Side-chain substitutions in a minibinder for a bacterial aldoketomutase

The target is a bacterial aldoketomutase, with the sequence: MTNHMGAVGIAVSDLDRSVDFYTRVLGMTVLTTFELPHMDEAVVGWGRRGAAVVLMRYTDGSDPTTRDLPVKLVLYLDDPVAAADRIRAEGLPIEREPAPVPQLGGAVVGFAKDPDGYTLELLESPDATS

The starting binder has the sequence: MTEAELEAEIQKAANEEHQAIFETILQNGVKDEKEAEEIKEQIAAVLRKYGALNPDLDVEWAADIIFSVMLSLYFDVKFNASLN

In silico complex, binder last:
Amino acid sequence: MTNHMGAVGIAVSDLDRSVDFYTRVLGMTVLTTFELPHMDEAVVGWGRRGAAVVLMRYTDGSDPTTRDLPVKLVLYLDDPVAAADRIRAEGLPIEREPAPVPQLGGAVVGFAKDPDGYTLELLESPDATS
Amino acid sequence: MTEAELEAEIQKAANEEHQAIFETILQNGVKDEKEAEEIKEQIAAVLRKYGALNPDLDVEWAADIIFSVMLSLYFDVKFNASLN
């Protein structure tokens, strides 16, 4: 199968804040940015595979981040515990501390929030356990 | 200038080159698959030119994503313009 997801766009209220979080705290890099009349964007990712995240700041007054739409990003991380510690240090919520889940074969699962309140599911990468 | 400040200036230069490619797409569109591949190569060339920023970057992966975001934004601009 050759199907894959390239990128997922999420609306953010403060582009610089979100870029700082996704790069400094989560370890992503900026692939590029775009300026449009109604929106500025930053494309971020870990640089090798998987989907990128497009951080979208609407500048036309619409501010879609005020709409109560649930969004969850599932992140495979080498060390979910360390990631949760970094997120907590930013003053952001840790909804569930990363811990092994017996029902998932002991996989480590945690939950946190990004700066706009989007849910981050923190999963231990299969490669990290080897 | 610190290493972090130098890296930020290099990233800004790379982003500006990609923005220029994007603005050409906004003005002219993309005519066919051959032109699409040529544009992706231009995007990749910028990534390679500034490769010190992320030497482990999969340039082909990144160029594909950047190009698809450019197309998505081009269509978004066209759709919004047609609604006005």

All structures and binding effects described here are model predictions, and none is an experimental finding.

The first mutant combines Q19→A, D56→Q and A62→F, and is predicted to bind more weakly than the starting binder, which remains the incumbent. In the binder's first helix, alanine cannot reproduce the hydrogen bond from Q19 to the backbone of target E35. Loop position 56 stays peripheral. F62, in the third helix, reaches target L31, W46, G47 and R48, while the binder's neighbouring W61 loses its hold on L31 and G47. The new ring may displace a useful neighbour, but the effects of the three substitutions cannot be separated.

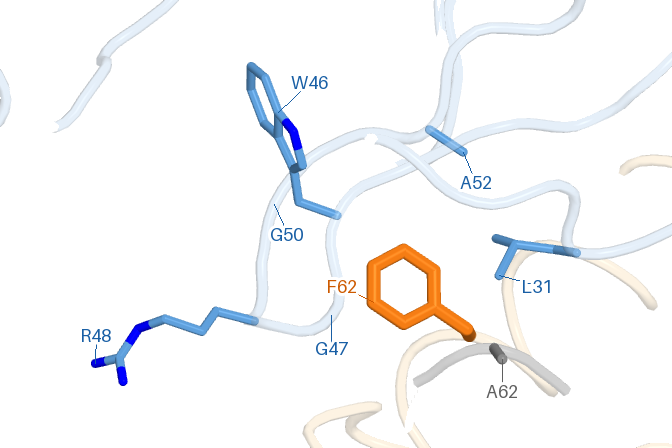
A62→F beside target L31, W46, G47 and R48, with the old side chain in gray, the new one in orange and target residues in blue. Throughout, dashed lines are the polar contacts of just the one model drawn; some don't hold up in repeat predictions, and the text doesn't count them.

If the binder is given M70→E, it is predicted to bind far worse, and the incumbent stays. M70 lies in the third helix against target F34, and with glutamate the model cannot place the binder reliably. A carboxylate is probably costly to bury against an aromatic ring that offers it no good partner.

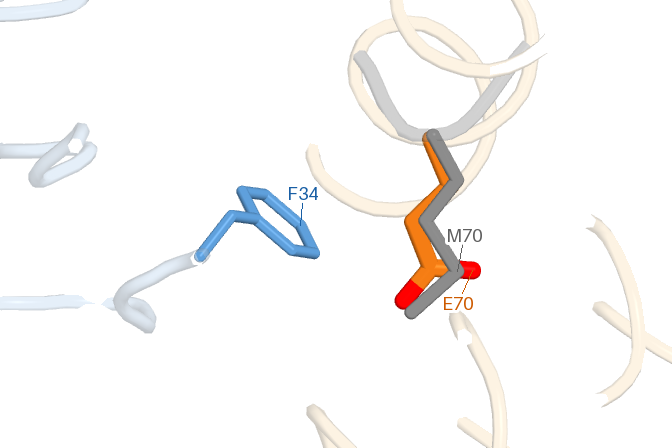
M70→E beside target F34.

Together, Q19→H, D58→Q and L73→V are expected to weaken the complex greatly, and are not kept. In the incumbent, Q19 bonds to target E35, loop residue D58 forms a backbone hydrogen bond with target G47 and leans on R48, and L73 in the third helix covers target F34, L36 and E41. No dependable arrangement emerges for the mutant, so it is unclear which of these sites suffers.

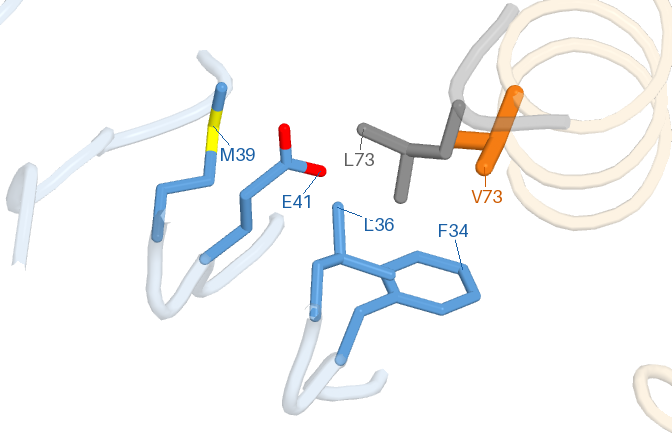
L73→V beside target F34, L36, M39 and E41.

The mutant with Q19→E, D56→Y and L73→F is computed to bind far more weakly than the incumbent and is set aside. Its position on the target is again uncertain. Glutamate at 19 would bring a negative charge near target E35, and phenylalanine at 73 would need more room beside target F34 and L36, but neither explanation is tested alone.

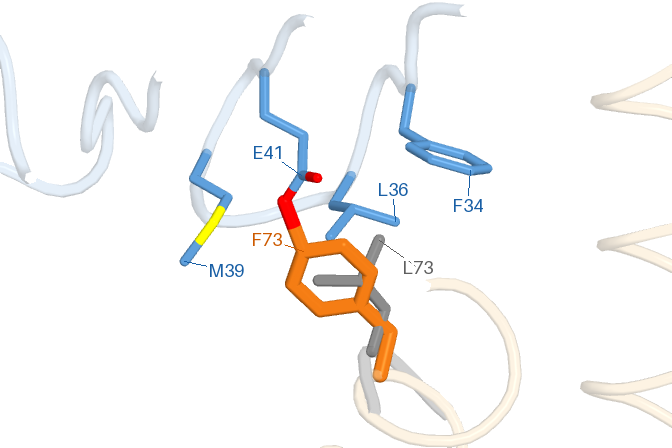
L73→F beside target F34, L36, M39 and E41.

Given N15→Y, L57→I and I65→V, the binder is predicted to bind about as well as before, so the incumbent stands. In the first helix, Y15 extends the contact with target T32 to V30 and T33, and in the loop I57 adds target L31 to its contact with G47. In the third helix, the shorter V65 only grazes target A52, on which isoleucine rested. Gains and losses may cancel, or each may matter little.

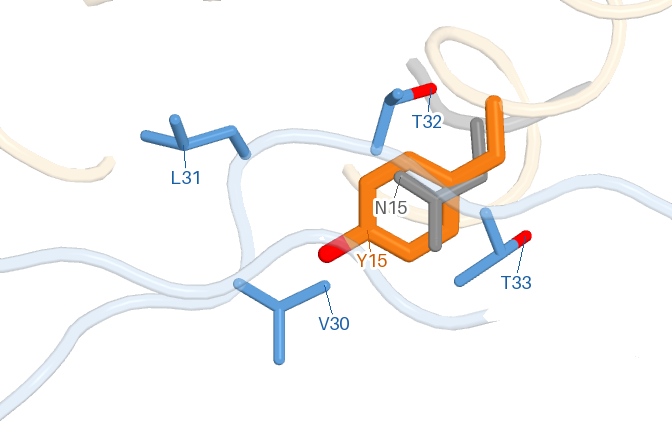
N15→Y beside target V30, L31, T32 and T33.

The combination F22→K, W61→N and V69→Q is expected to weaken the complex severely, and is discarded. F22 in the first helix lies on target F34 and L36, and V69 on target F34 and V43. W61 spreads over target L31 and G47 to R49, and bonds to the backbone of G50. With all three made polar, the model finds no convincing complex, plausibly because so much nonpolar cover disappears at once.

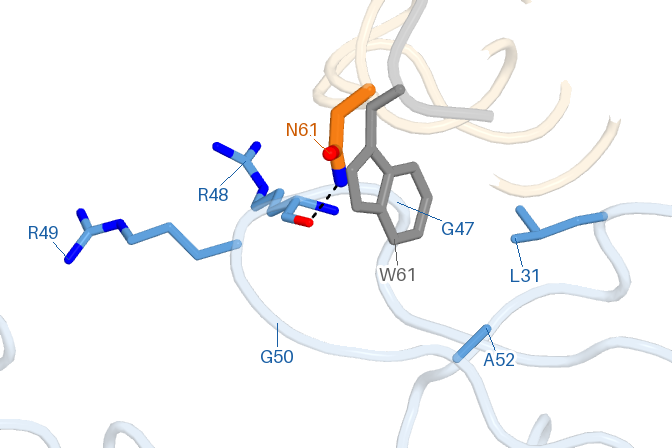
W61→N beside target L31, G47, R48, R49, G50 and A52.

The Q11→I mutant is predicted to bind more weakly, leaving the incumbent in place. Q11, in the first helix, rests on target V30, whereas isoleucine makes no lasting contact. Although more hydrophobic, the branched side chain may lack the reach of glutamine.

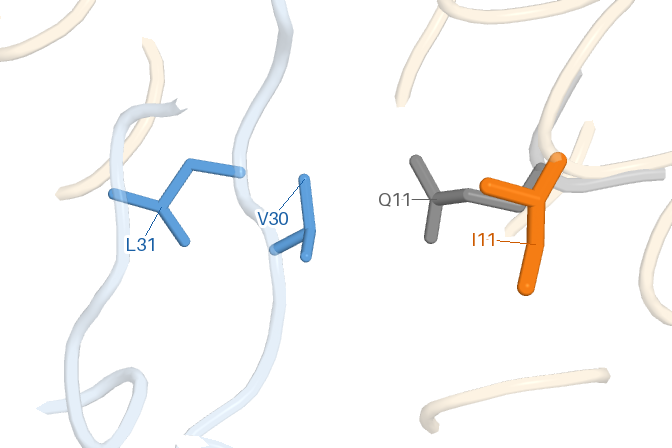
Q11→I beside target V30 and L31.

With L73→D, the binder is predicted to bind better, and this mutant becomes the incumbent. Aspartate keeps the contact with target L36 but no longer lies against F34 or E41, and the binder's V77 now also meets L36. The new carboxylate sits close to that of target E41, which would ordinarily be unfavorable. These contacts do not readily explain the gain.

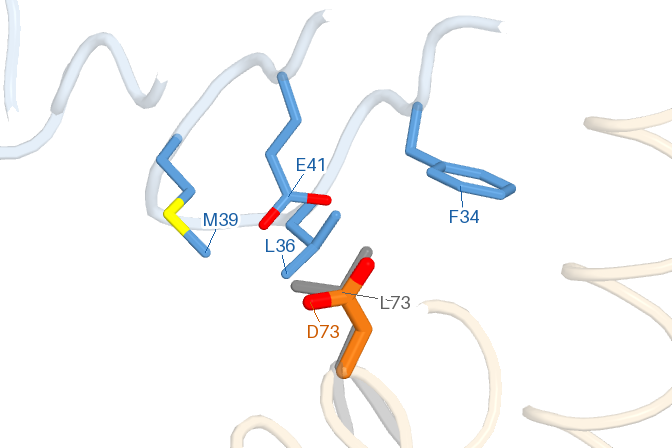
L73→D beside target F34, L36, M39 and E41.

Applied to this new incumbent, F22→S, D56→E and I66→K are expected to weaken the complex greatly, and are dropped. The model gives no trustworthy placement. Serine removes the ring that covered target F34 and L36, and lysine puts a charge where I66, in the third helix, met target L31 and T32. Either seems a likelier cause than the conservative change at peripheral position 56.

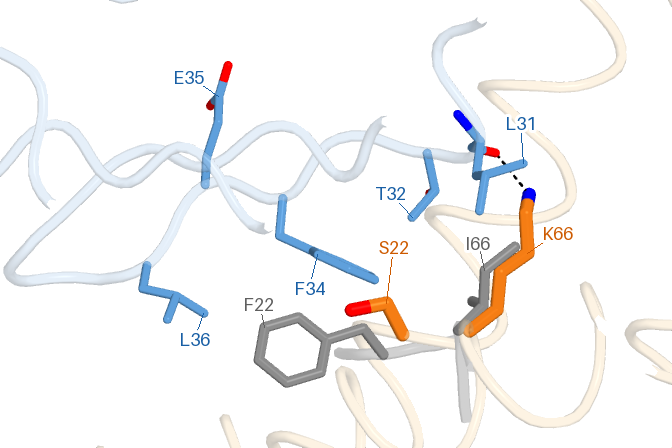
I66→K and F22→S beside target L31, T32, F34, E35 and L36.

The D56→H mutant is computed to bind about as strongly as the incumbent, which is retained. Both side chains merely brush target G47 and R48. Removing the negative charge makes little difference, which suggests that D56 has no important pairing with that arginine.

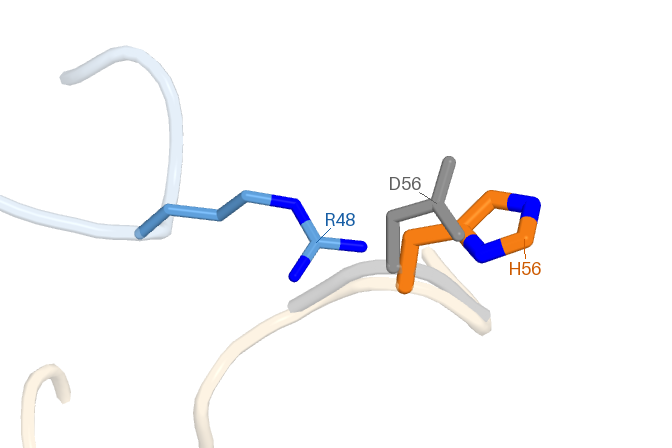
D56→H beside target R48.

If the binder is given L57→I alone, it is predicted to bind no differently, and the incumbent stays. Isoleucine keeps the loop's contact with target G47 and adds T29. Elsewhere, binder L53 meets target L31 while binder Q11 leaves target V30. The loop appears to accommodate either isomer.

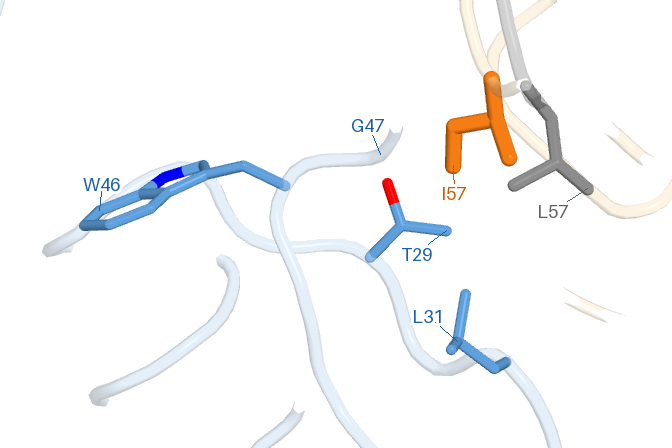
L57→I beside target T29, L31, W46 and G47.

A62→L is expected to weaken the complex greatly and is not adopted. Alanine only skims target L31, and leucine presses against it, but the binder's W61 and I66 both lose that residue, and Q11 loses target V30. As with the earlier phenylalanine, a larger side chain at 62 seems to win its own contact at its neighbours' expense.

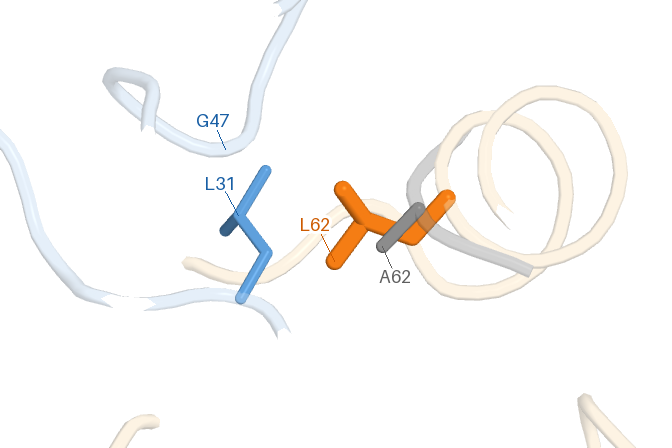
A62→L beside target L31 and G47.

The L57→F mutant is predicted to bind about as strongly as the incumbent and does not replace it. The ring touches target L31 as well as G47, and binder A62 also settles against L31. This loop position evidently has room for bulk, but the extra nonpolar contact brings no clear benefit.

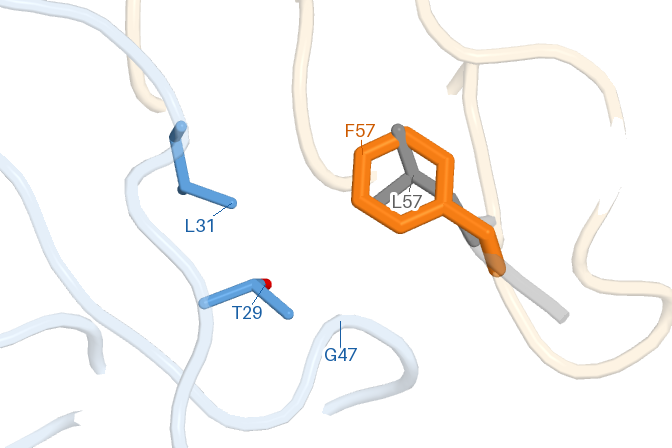
L57→F beside target T29, L31 and G47.

Given Q19→Y, the binder is computed to bind worse, so glutamine is kept. Tyrosine preserves the hydrogen bond to the backbone of target E35, but lies against F34 instead of E35, and binder V77 loses target L36. The hydrogen bond alone is apparently not enough, and the ring may disturb the fit around this strand.

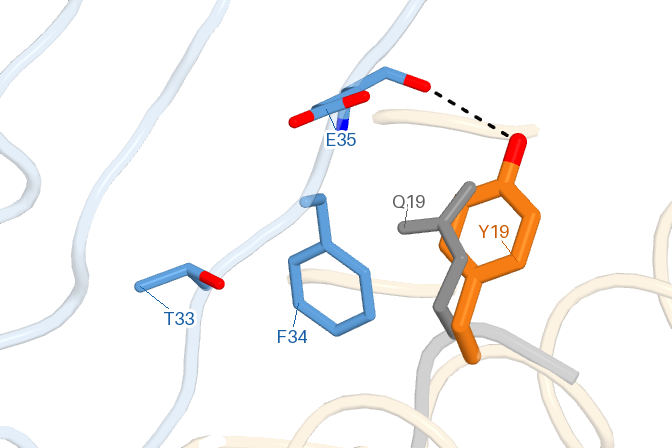
Q19→Y beside target T33, F34 and E35.

N54→S is expected to leave the complex essentially unchanged, and the incumbent stands. This loop asparagine bonds to target T29 in the starting design, but in the incumbent it only grazes that residue, as does serine. There is probably little to lose by shortening it.

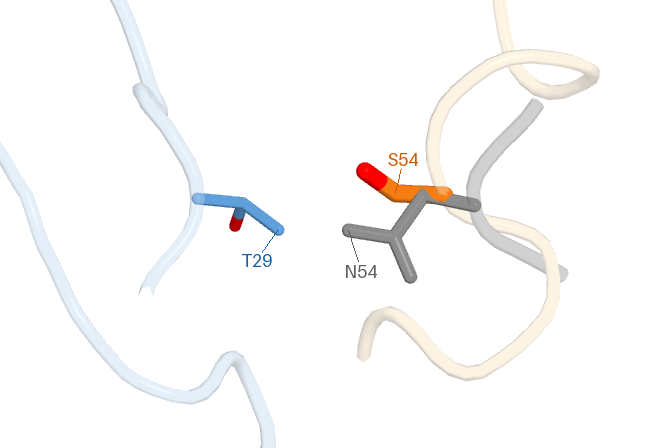
N54→S beside target T29.

The D73→V mutant is computed to bind far more weakly than the incumbent, so aspartate stays. Valine keeps the contact with target L36 and removes the like charge beside E41, which on paper looks helpful. The contacts do not account for the loss. With leucine also inferior to aspartate, this site may prefer a small polar group to a purely nonpolar one.

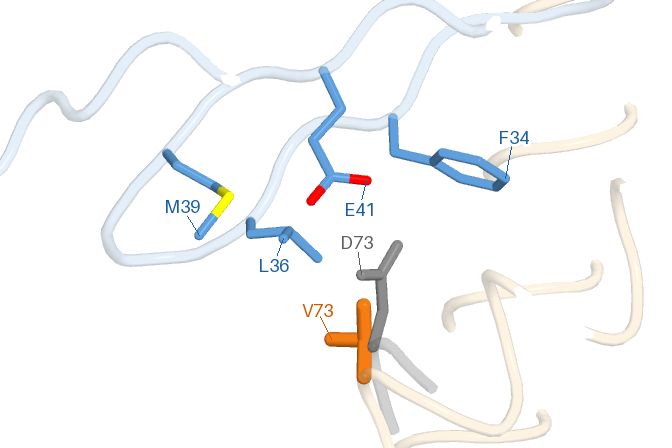
D73→V beside target F34, L36, M39 and E41.

If the binder is given F22→L, it is predicted to bind better, and this mutant takes over as incumbent. Leucine still lies on target F34 but gives up L36, which binder D73 and V77 already touch. The contacts alone do not explain the gain, though a smaller side chain that remains nonpolar may fit more comfortably against F34.

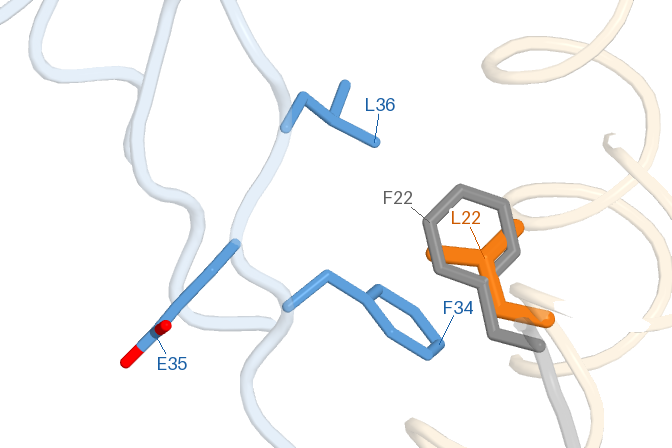
F22→L beside target F34, E35 and L36.

Together, L57→N, W61→Y and A81→E are expected to strengthen the complex, and all three pass into the incumbent. N57 keeps the contact with target G47 and adds a hydrogen bond to T29. Y61 gives up target L31 but lies along the loop from G47 to G50, bonding to the backbone of R49 as well as G50. Binder D58 no longer leans on target R48, and position 81, in the third helix, makes no lasting contact before or after. The new hydrogen bonds are a plausible source of the gain, but no substitution can be credited individually.

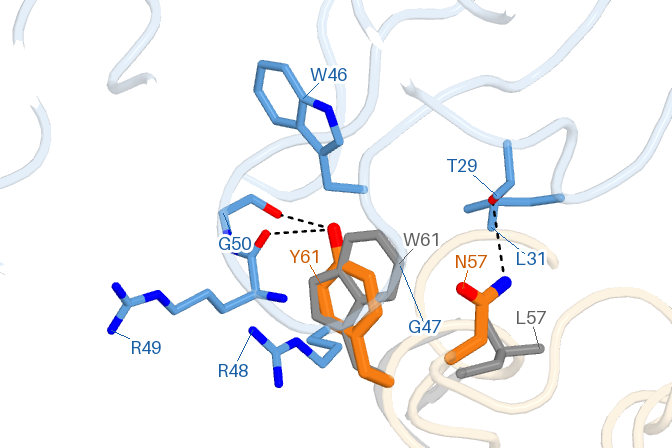
W61→Y and L57→N beside target T29, L31 and the W46 to G50 loop.

The mutant with N15→H, N57→R and D73→K is predicted to bind far more weakly than the incumbent and is not kept. H15 bonds to target T33 and reaches F34 and E35, but leaves T32. R57 loses the hydrogen bond to target T29. K73 forms a salt bridge with target E41, yet binder D76 loses its hydrogen bond to target H38, and Q11 slips off target V30. The attractive charge pair evidently cannot offset the losses, though which substitution causes them is unresolved.

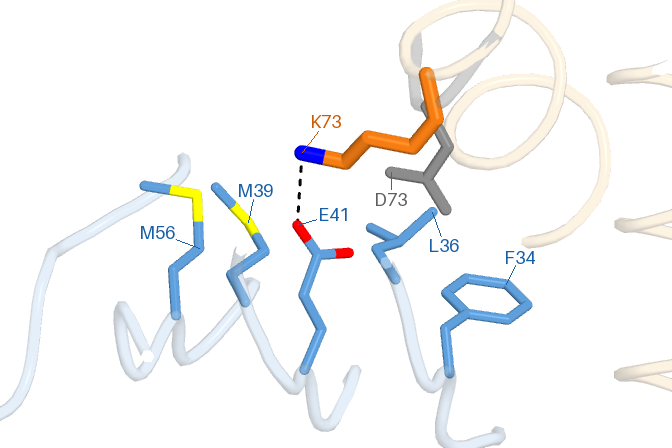
D73→K beside target F34, L36, M39, E41 and M56.

The best design overall carries F22→L, L57→N, W61→Y, L73→D and A81→E, and is predicted to bind far better than the starting binder. Its sequence is: MTEAELEAEIQKAANEEHQAILETILQNGVKDEKEAEEIKEQIAAVLRKYGALNPDNDVEYAADIIFSVMLSDYFDVKFNESLN

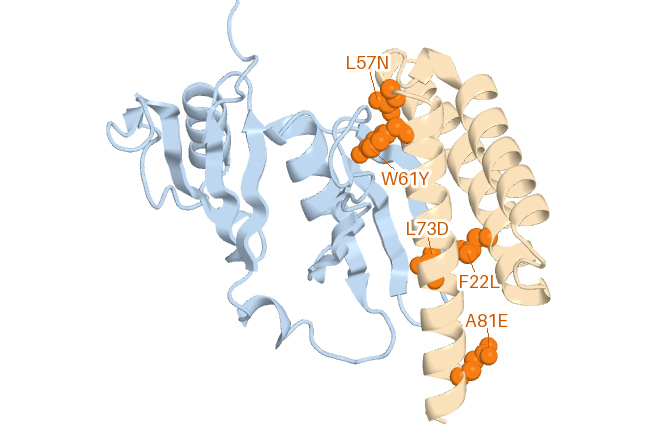
The final complex, with the target in pale blue, the binder in pale orange and the side chains that differ from the start as orange spheres.

The predictions favor a binder that covers the target's nonpolar strand residues L31, F34 and V43 with moderately sized hydrophobic side chains, here L22, I65, I66, V69 and M70. Around these they favor polar partners. Binder N15, H18 and Q19 hydrogen-bond to target T33, T32 and the backbone of E35, while D76 and N80 bond to target H38. The target's G47 to G50 loop is met by the backbone of binder D58 and by an aromatic residue at 61 that can hydrogen-bond. The best design has tyrosine there, together with N57 reaching target T29.

The predictions also favor glutamine at binder positions 11 and 19, a small residue at 62, and aspartate over leucine or valine at 73, despite the nearby target E41. Loop positions 54, 56 and 57 tolerate the single substitutions tried. What the predictions disfavor is a negative charge at 70, against target F34, and added bulk at 62 that crowds other side chains off target L31.